# Editing a nanobody against a LUD domain protein

A tyrosine on one helix of the target, a LUD domain-containing protein from Mortierellaceae, lay against two loops of the starting nanobody, with a histidine and an arginine nearby. All structures and binding outcomes here were predicted, with no experimental measurements behind them.

Target sequence: MSIPQNTNLKETHAELTKSDEKVQSLASSHYSKPASAERINAAKAALEANGFKVYVVNTRADAFEAVKNLIPAGKSINNAHSTTLEEIGFITYIKGETPWKNVHGDILAEKDPVKQAELRRIAGSTVDYYLTSVASITETGHLAHGDLSGSKVGGVAFGSANVIVVAGSNKIVKDELEAWKRQEEYALPLESARVRIAYGLPASAITHYEVIRKANPFNANRIQVIIVNEALGY

Starting nanobody: QVQLVESGGGLVQAGGSLRLSCAASGSILDIDVEGWYRQAPGKQRELVAAIYEEFGTKYADSVKGRFTLSRDNAKNTVYLQMNSLKPEDTAVYYCNVYAGKKYWGQGTQVTVSS

Co-folded model of the target and the binder:
């Protein structure tokens, strides 16, 4: 298995921990811990009962291989900003030559800022395969995530033909109430620390919160979920 | 340790052009933002232009329409094309990358004579 490893992942977490006392208080949070096999199986069964296509894999390397196997050659892709996608090596992989049309790369390569913004809104939301993580997977079979700019919600909710969700088992929570708690009390403070360091902004925000409760029965398998038996992202 | 190396600075007359380059000495993965800051004598360092992985390319108001930020992935190099230069653009220009930690170049002097 020769999956690229992102050597900056450990530094990213360490830098976040150093930069914020709230983040330091979260270092021992139960939200950072992988789930038991029983809870993974419950989440998988509940998601499948709600019509989602679900894969459970043991390692981030297996998750990366699963992603590659789900996307046919020649298809267009875009992705959300995701520590999970970084940790499985996907983000590094798409910077090189791949069998796909990397719309994210095309957006960032556009030199005209007016055209770039249009590409981000339109082409970026209507790809063949949109890749993301979520803040929570509930044991009731729901997916929950927050968004600052709205760009992830647009592609995930409707615009993209297919969605691939990659999530570590640390994202499994009891229900939608705990999913909101995880988002507000765990994910948002960590994201706020990242944007303070990376962008110089005072905090992030949950401008959009999406809960996907069932797959659309007239477009089954549009949303495919890879649960990884590791702690990934935050 | 990866280092950022700027090049392309120098002395130019007002109205002229320069192209700054920033190359990394090694691989920097999962870049959140990359771009350029500048600092004139006696002033605070200010953002000139940056490519945000999440938000696209942004420019300071003072340089919009004159400067173009771009990236050459094959060469792992970021460029700042500076056109219609003015004396007020005189500064040390610093390459900056954030990817889990901050990387800064040593800076390159740009001097625009009137």

Numbering runs sequentially along each chain, without an antibody scheme. Binder residues go by position, while names such as Y199, that tyrosine, denote target residues. Each variant was made from and compared with the template, the best design so far.

## Variant 1

The edits were D to N at position 32, E to K at 54 and Y to D at 98. Both acids had formed salt bridges with R194, and the CDR3 tyrosine had rested on I197 and A198.

This binder was predicted to engage the target far less tightly than the template. It had no reliable pose, perhaps because R194 lost its acidic partners.

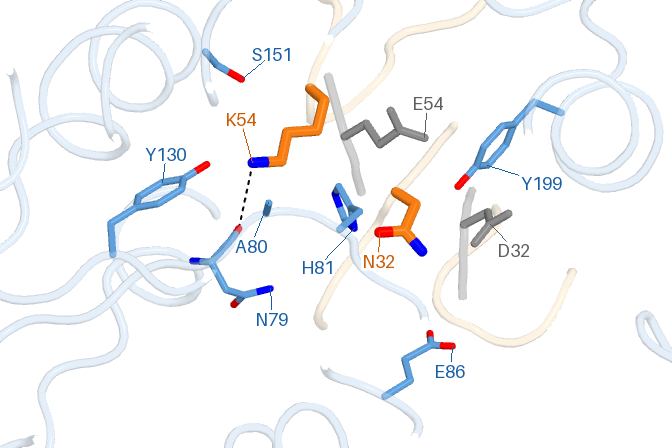
E to K at 54 and D to N at 32 near H81 and Y199, with old side chains gray, new ones orange and target residues blue. Here and below, any dashes link polar atoms that lie close in one sampled model; only those that persist from model to model count as bonds in the text.

## Variant 2

L went to Y at position 29, F to W at 55 and A to L at 99. The leucine had touched T92, the phenylalanine L148 and Y199, and the alanine nothing consistently.

As modeled, the edits appeared to impair binding greatly. No clear placement emerged; three larger side chains may have crowded the interface.

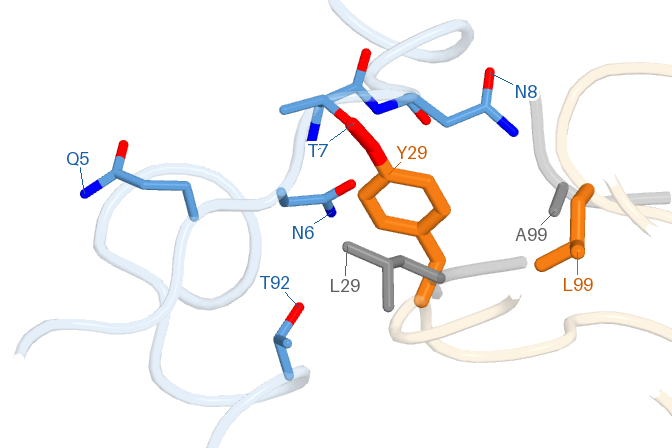
L to Y at 29 and A to L at 99 near N6 and T92.

## Variant 3

D became L at position 30 in CDR1, where the acid had sat against the like-charged E86. In CDR2, Y to L at 52 and E to D at 53 replaced residues contacting Y199 and H104, respectively.

The binder ended up with far better predicted binding and became the template. Leucine 30 nestled against H81, E86 and I91, plausibly exchanging repulsion for packing. Leucine 52 still met Y199, while aspartate 53 hydrogen-bonded to H104 and added a backbone bond with R120. Positions 28 and 29 gained backbone bonds with T92 and K95. No edit's share was isolated.

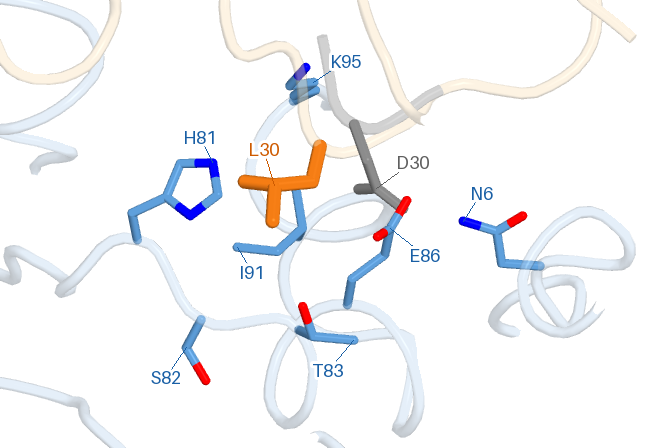
D to L at 30 among H81, E86 and I91.

## Variant 4

This variant combined S to T at position 27, D to G at 53 and Y to E at 98. The serine had grazed T7, the aspartate had bonded with H104 and R120, and the tyrosine had covered I197 and A198.

Per the model, binding moved sharply downward, leaving the pose uncertain. Glycine offers no side-chain hydrogen bond, and glutamate probably suited the nonpolar patch poorly.

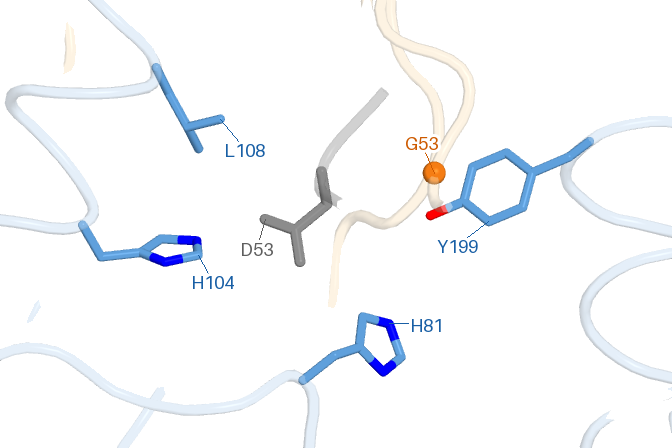
D to G at 53 near H81 and H104, overlaid on the template's pose.

## Variant 5

The edits were D to R at position 32, I to L at 51 and T to V at 57. The aspartate had linked H81, R194 and Y199, the isoleucine had brushed L108, and the threonine had hydrogen-bonded to Q116.

This binder was expected to hold the target much less tightly and could not be placed reliably. A positive charge facing R194 was a likely cause.

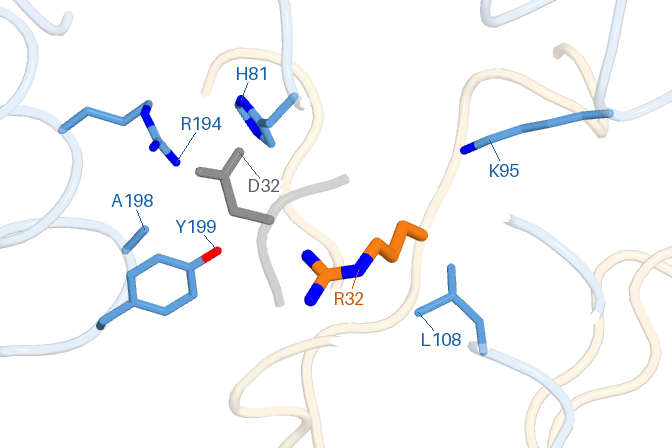
D to R at 32 near H81 and R194, overlaid on the template's pose.

## Variant 6

I went to V at position 28, L to I at 29 and K to Q at 101. The CDR1 pair had made backbone bonds with T92 and K95, and the lysine a salt bridge with E11.

The modeled edits appeared to weaken binding severely. Valine only skimmed K95, isoleucine met E86, and glutamine found no steady partner. Loop rearrangement and the lost salt bridge may both have mattered.

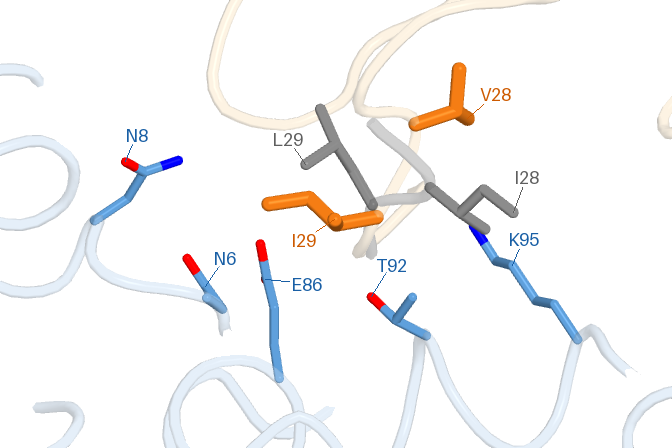
L to I at 29 and I to V at 28 near E86, T92 and K95.

## Variant 7

S to G at position 27, which had grazed T7, accompanied D to L at 32 and D to T at 53. Those acids had engaged R194 and H104, respectively, and both had touched H81.

Predicted binding ended up far worse, with no dependable pose. This polar region probably favored the acids over neutral replacements.

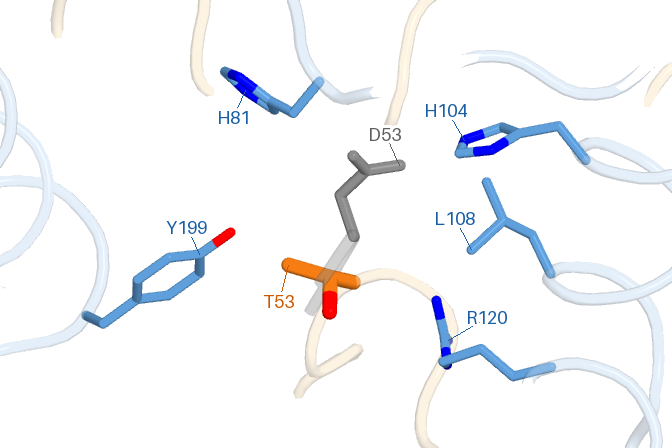
D to T at 53 near H104 and R120, overlaid on the template's pose.

## Variant 8

D became I at position 32, D became L at 53 and E became Y at 54. Together, these acids had bonded with H81, H104, R120, R194 and Y199.

Computed binding fell steeply, and no convincing complex formed. Removing three negative charges likely left the target's arginines poorly complemented.

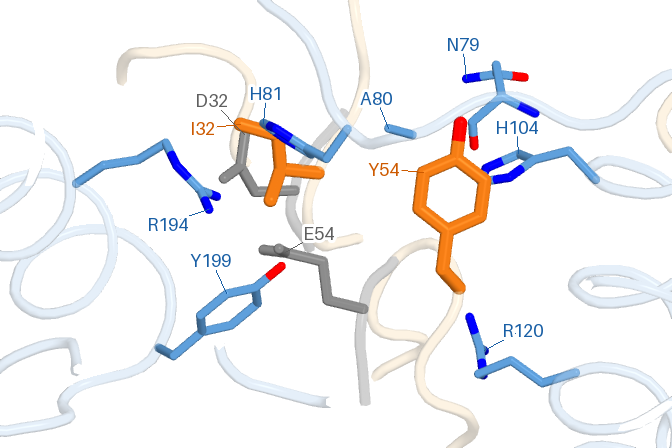
E to Y at 54 and D to I at 32 near H81 and R194, overlaid on the template's pose.

## Variant 9

The edits were S to T at position 27, beside T7; D to E at 53, bonded with H104 and R120; and F to K at 55, against L148 and Y199.

This binder was predicted to engage far less tightly, and its pose was unresolved. Glutamate 53 had been accommodated in the starting design, so lysine on a hydrophobic patch seemed the likelier problem.

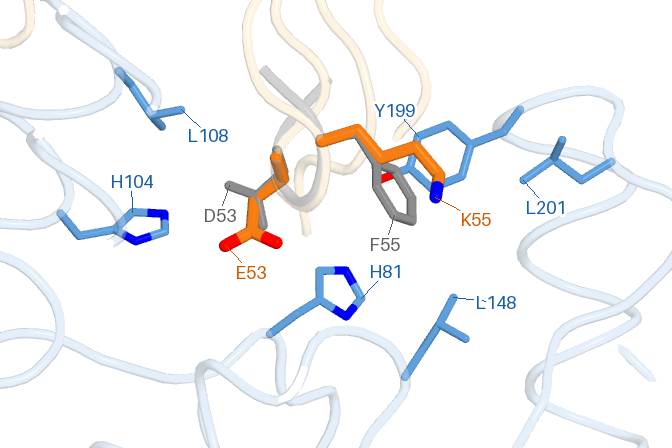
D to E at 53 and F to K at 55 near H104, L148 and Y199.

## Variant 10

L went to G at position 29, T to I at 57 and K to R at 102. The leucine had made a backbone bond with K95, the threonine had bonded with Q116, and the lysine had scarcely reached I197.

As modeled, the edits appeared to enhance binding, and all were carried forward. Glycine kept the backbone bond, isoleucine lay against K111, P113 and Q116, and arginine hydrogen-bonded to the backbone of I197 and A198. These gains apparently outweighed losing the Q116 bonds and position 28's contacts.

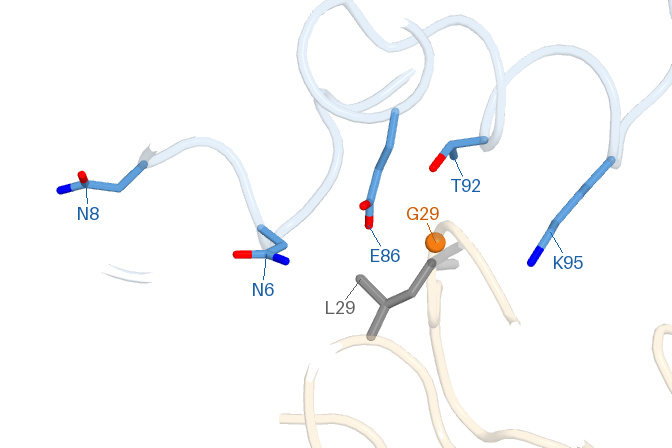
L to G at 29 near T92 and K95.

## Variant 11

This variant combined G to K at position 29, I to M at 31 and E to M at 54. Glycine had bonded with K95, isoleucine had brushed H81 and K95, and glutamate had paired with R194.

The binder ended up with much poorer computed binding and no trustworthy pose. Methionine cannot form the salt bridge, and the new lysine may have repelled K95.

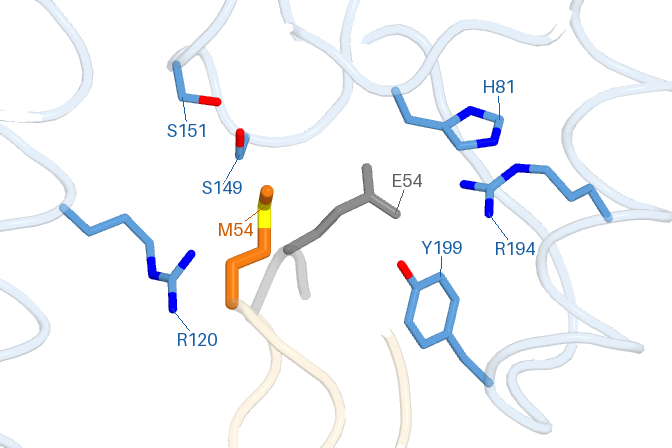
E to M at 54 near H81, R194 and Y199.

## Variant 12

The edits were L to V at position 30, D to N at 53 and Y to S at 98. Leucine had contacted H81, S82, E86 and I91; aspartate H81, H104 and R120; and tyrosine I197 and A198.

Per the model, binding dropped sharply. Asparagine kept both hydrogen bonds but left H81, valine lost S82, and serine hardly reached A198. Thinner packing or the missing charge could have been responsible.

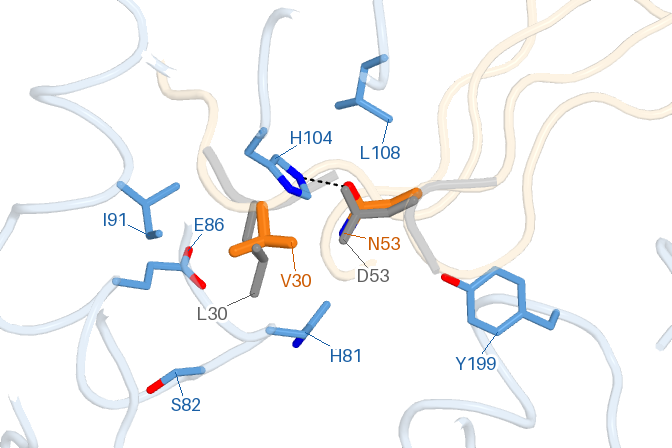
L to V at 30 and D to N at 53 near H81, I91 and H104.

## Variant 13

D went to Y at position 32, F to V at 55 and G to H at 56. Aspartate had paired with R194, phenylalanine had covered L148 and Y199, and glycine had skimmed Q116 and R120.

This binder was predicted to grip far less tightly. In a shifted pose, tyrosine touched H81 and R194 without a salt bridge, valine moved to R120, and histidine grazed S149. Position 53 lost its hydrogen bonds, suggesting wider disruption of CDR2.

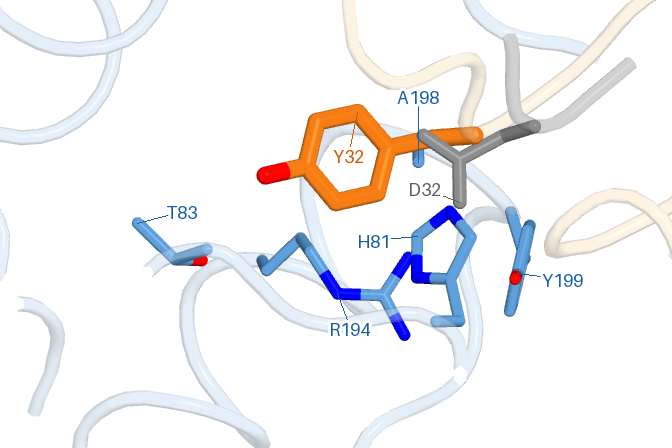
D to Y at 32 near H81, R194 and Y199.

## Variant 14

CDR1 received I to L at position 28, I to V at 31 and V to L at 33. The first had lacked a steady partner, the second had brushed H81 and K95, and the third had touched A198 and Y199.

The modeled edits appeared to strengthen binding, making this the template. Leucine 28 gained a backbone bond with K10, valine 31 remained peripheral, and leucine 33 kept only Y199. The new bond may have helped, though the contacts explained little else.

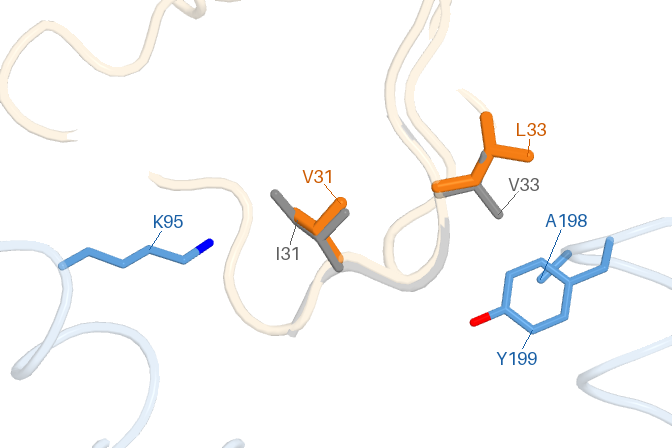
V to L at 33 and I to V at 31 near K95, A198 and Y199.

## Variant 15

L became F at position 28, D became A at 53 and A became Q at 99. Positions 28 and 99 had made backbone bonds with K10, and the aspartate had engaged H81, H104 and R120.

Predicted binding ended up far worse, without a settled pose. Alanine probably forfeited the H104 bond, and added bulk may have crowded K10.

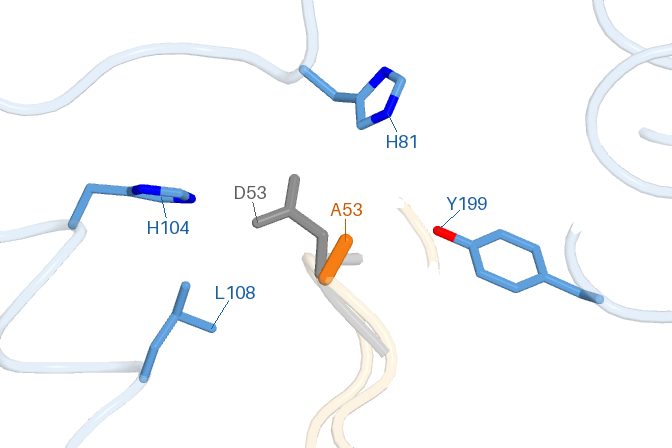
D to A at 53 near H81 and H104, overlaid on the template's pose.

## Variant 16

The edits were L to I at position 28, G to P at 100 and Y to A at 103. Leucine had bonded with K10, which both CDR3 residues had lightly touched.

Computed binding moved steeply downward. The binder shifted, with isoleucine on K95, proline on T12 and alanine lacking steady contact. Since earlier templates carried isoleucine 28, a reshaped CDR3 seemed the likelier cause.

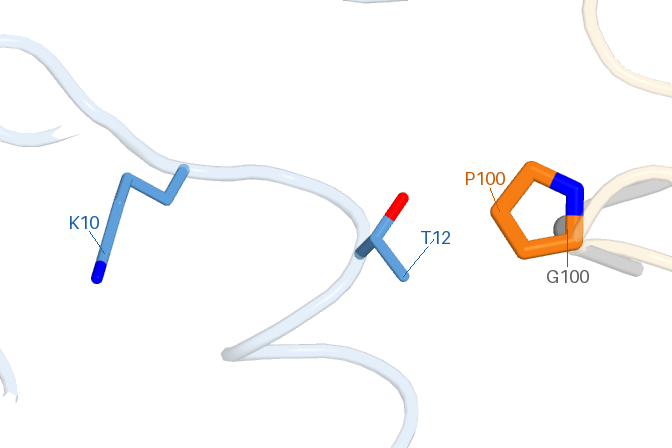
G to P at 100 near K10 and T12.

## Variant 17

L went to Q at position 28, E to M at 54 and G to A at 100. Leucine had bonded with K10, glutamate with R194 and Y199, and glycine had grazed K10.

This binder was predicted to engage much less tightly. Its pose shifted, with glutamine brushing K95 and alanine H13. Methionine settled on L148 and Y199, probably a poor exchange for the salt bridge.

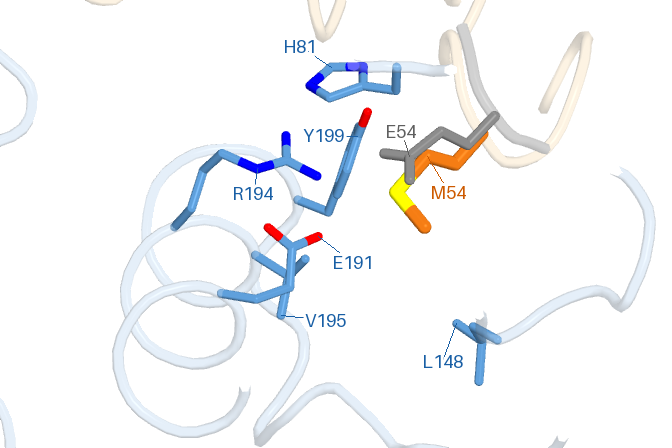
E to M at 54 near L148, R194 and Y199.

## What the target wants

The best design was variant 14, which also carried the edits of variants 3 and 10 and was predicted to bind far better than the start.

Final sequence: QVQLVESGGGLVQAGGSLRLSCAASGSLGLVDLEGWYRQAPGKQRELVAAILDEFGIKYADSVKGRFTLSRDNAKNTVYLQMNSLKPEDTAVYYCNVYAGKRYWGQGTQVTVSS

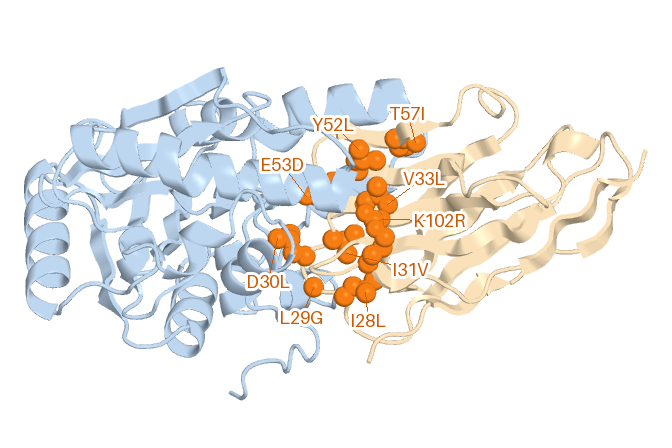
The final complex, with the target pale blue, the binder pale orange and side chains differing from the start as orange spheres.

The predictions favored an acidic core: aspartate 32 and glutamate 54 paired with R194, and aspartate 53 bonded to H104. Around it they favored hydrophobic side chains, with leucine 30 against H81, E86 and I91, leucines 33 and 52 and phenylalanine 55 around Y199, isoleucine 57 by P113, and tyrosine 98 on I197 and A198. Arginine 102 and backbone bonds with K10 and K95 completed the rim.

Because edits came in threes, each preference remained an inference. The predictions consistently disfavored variants that removed a core acid, put charged or small residues at 55 or 98, or enlarged positions 99 or 100.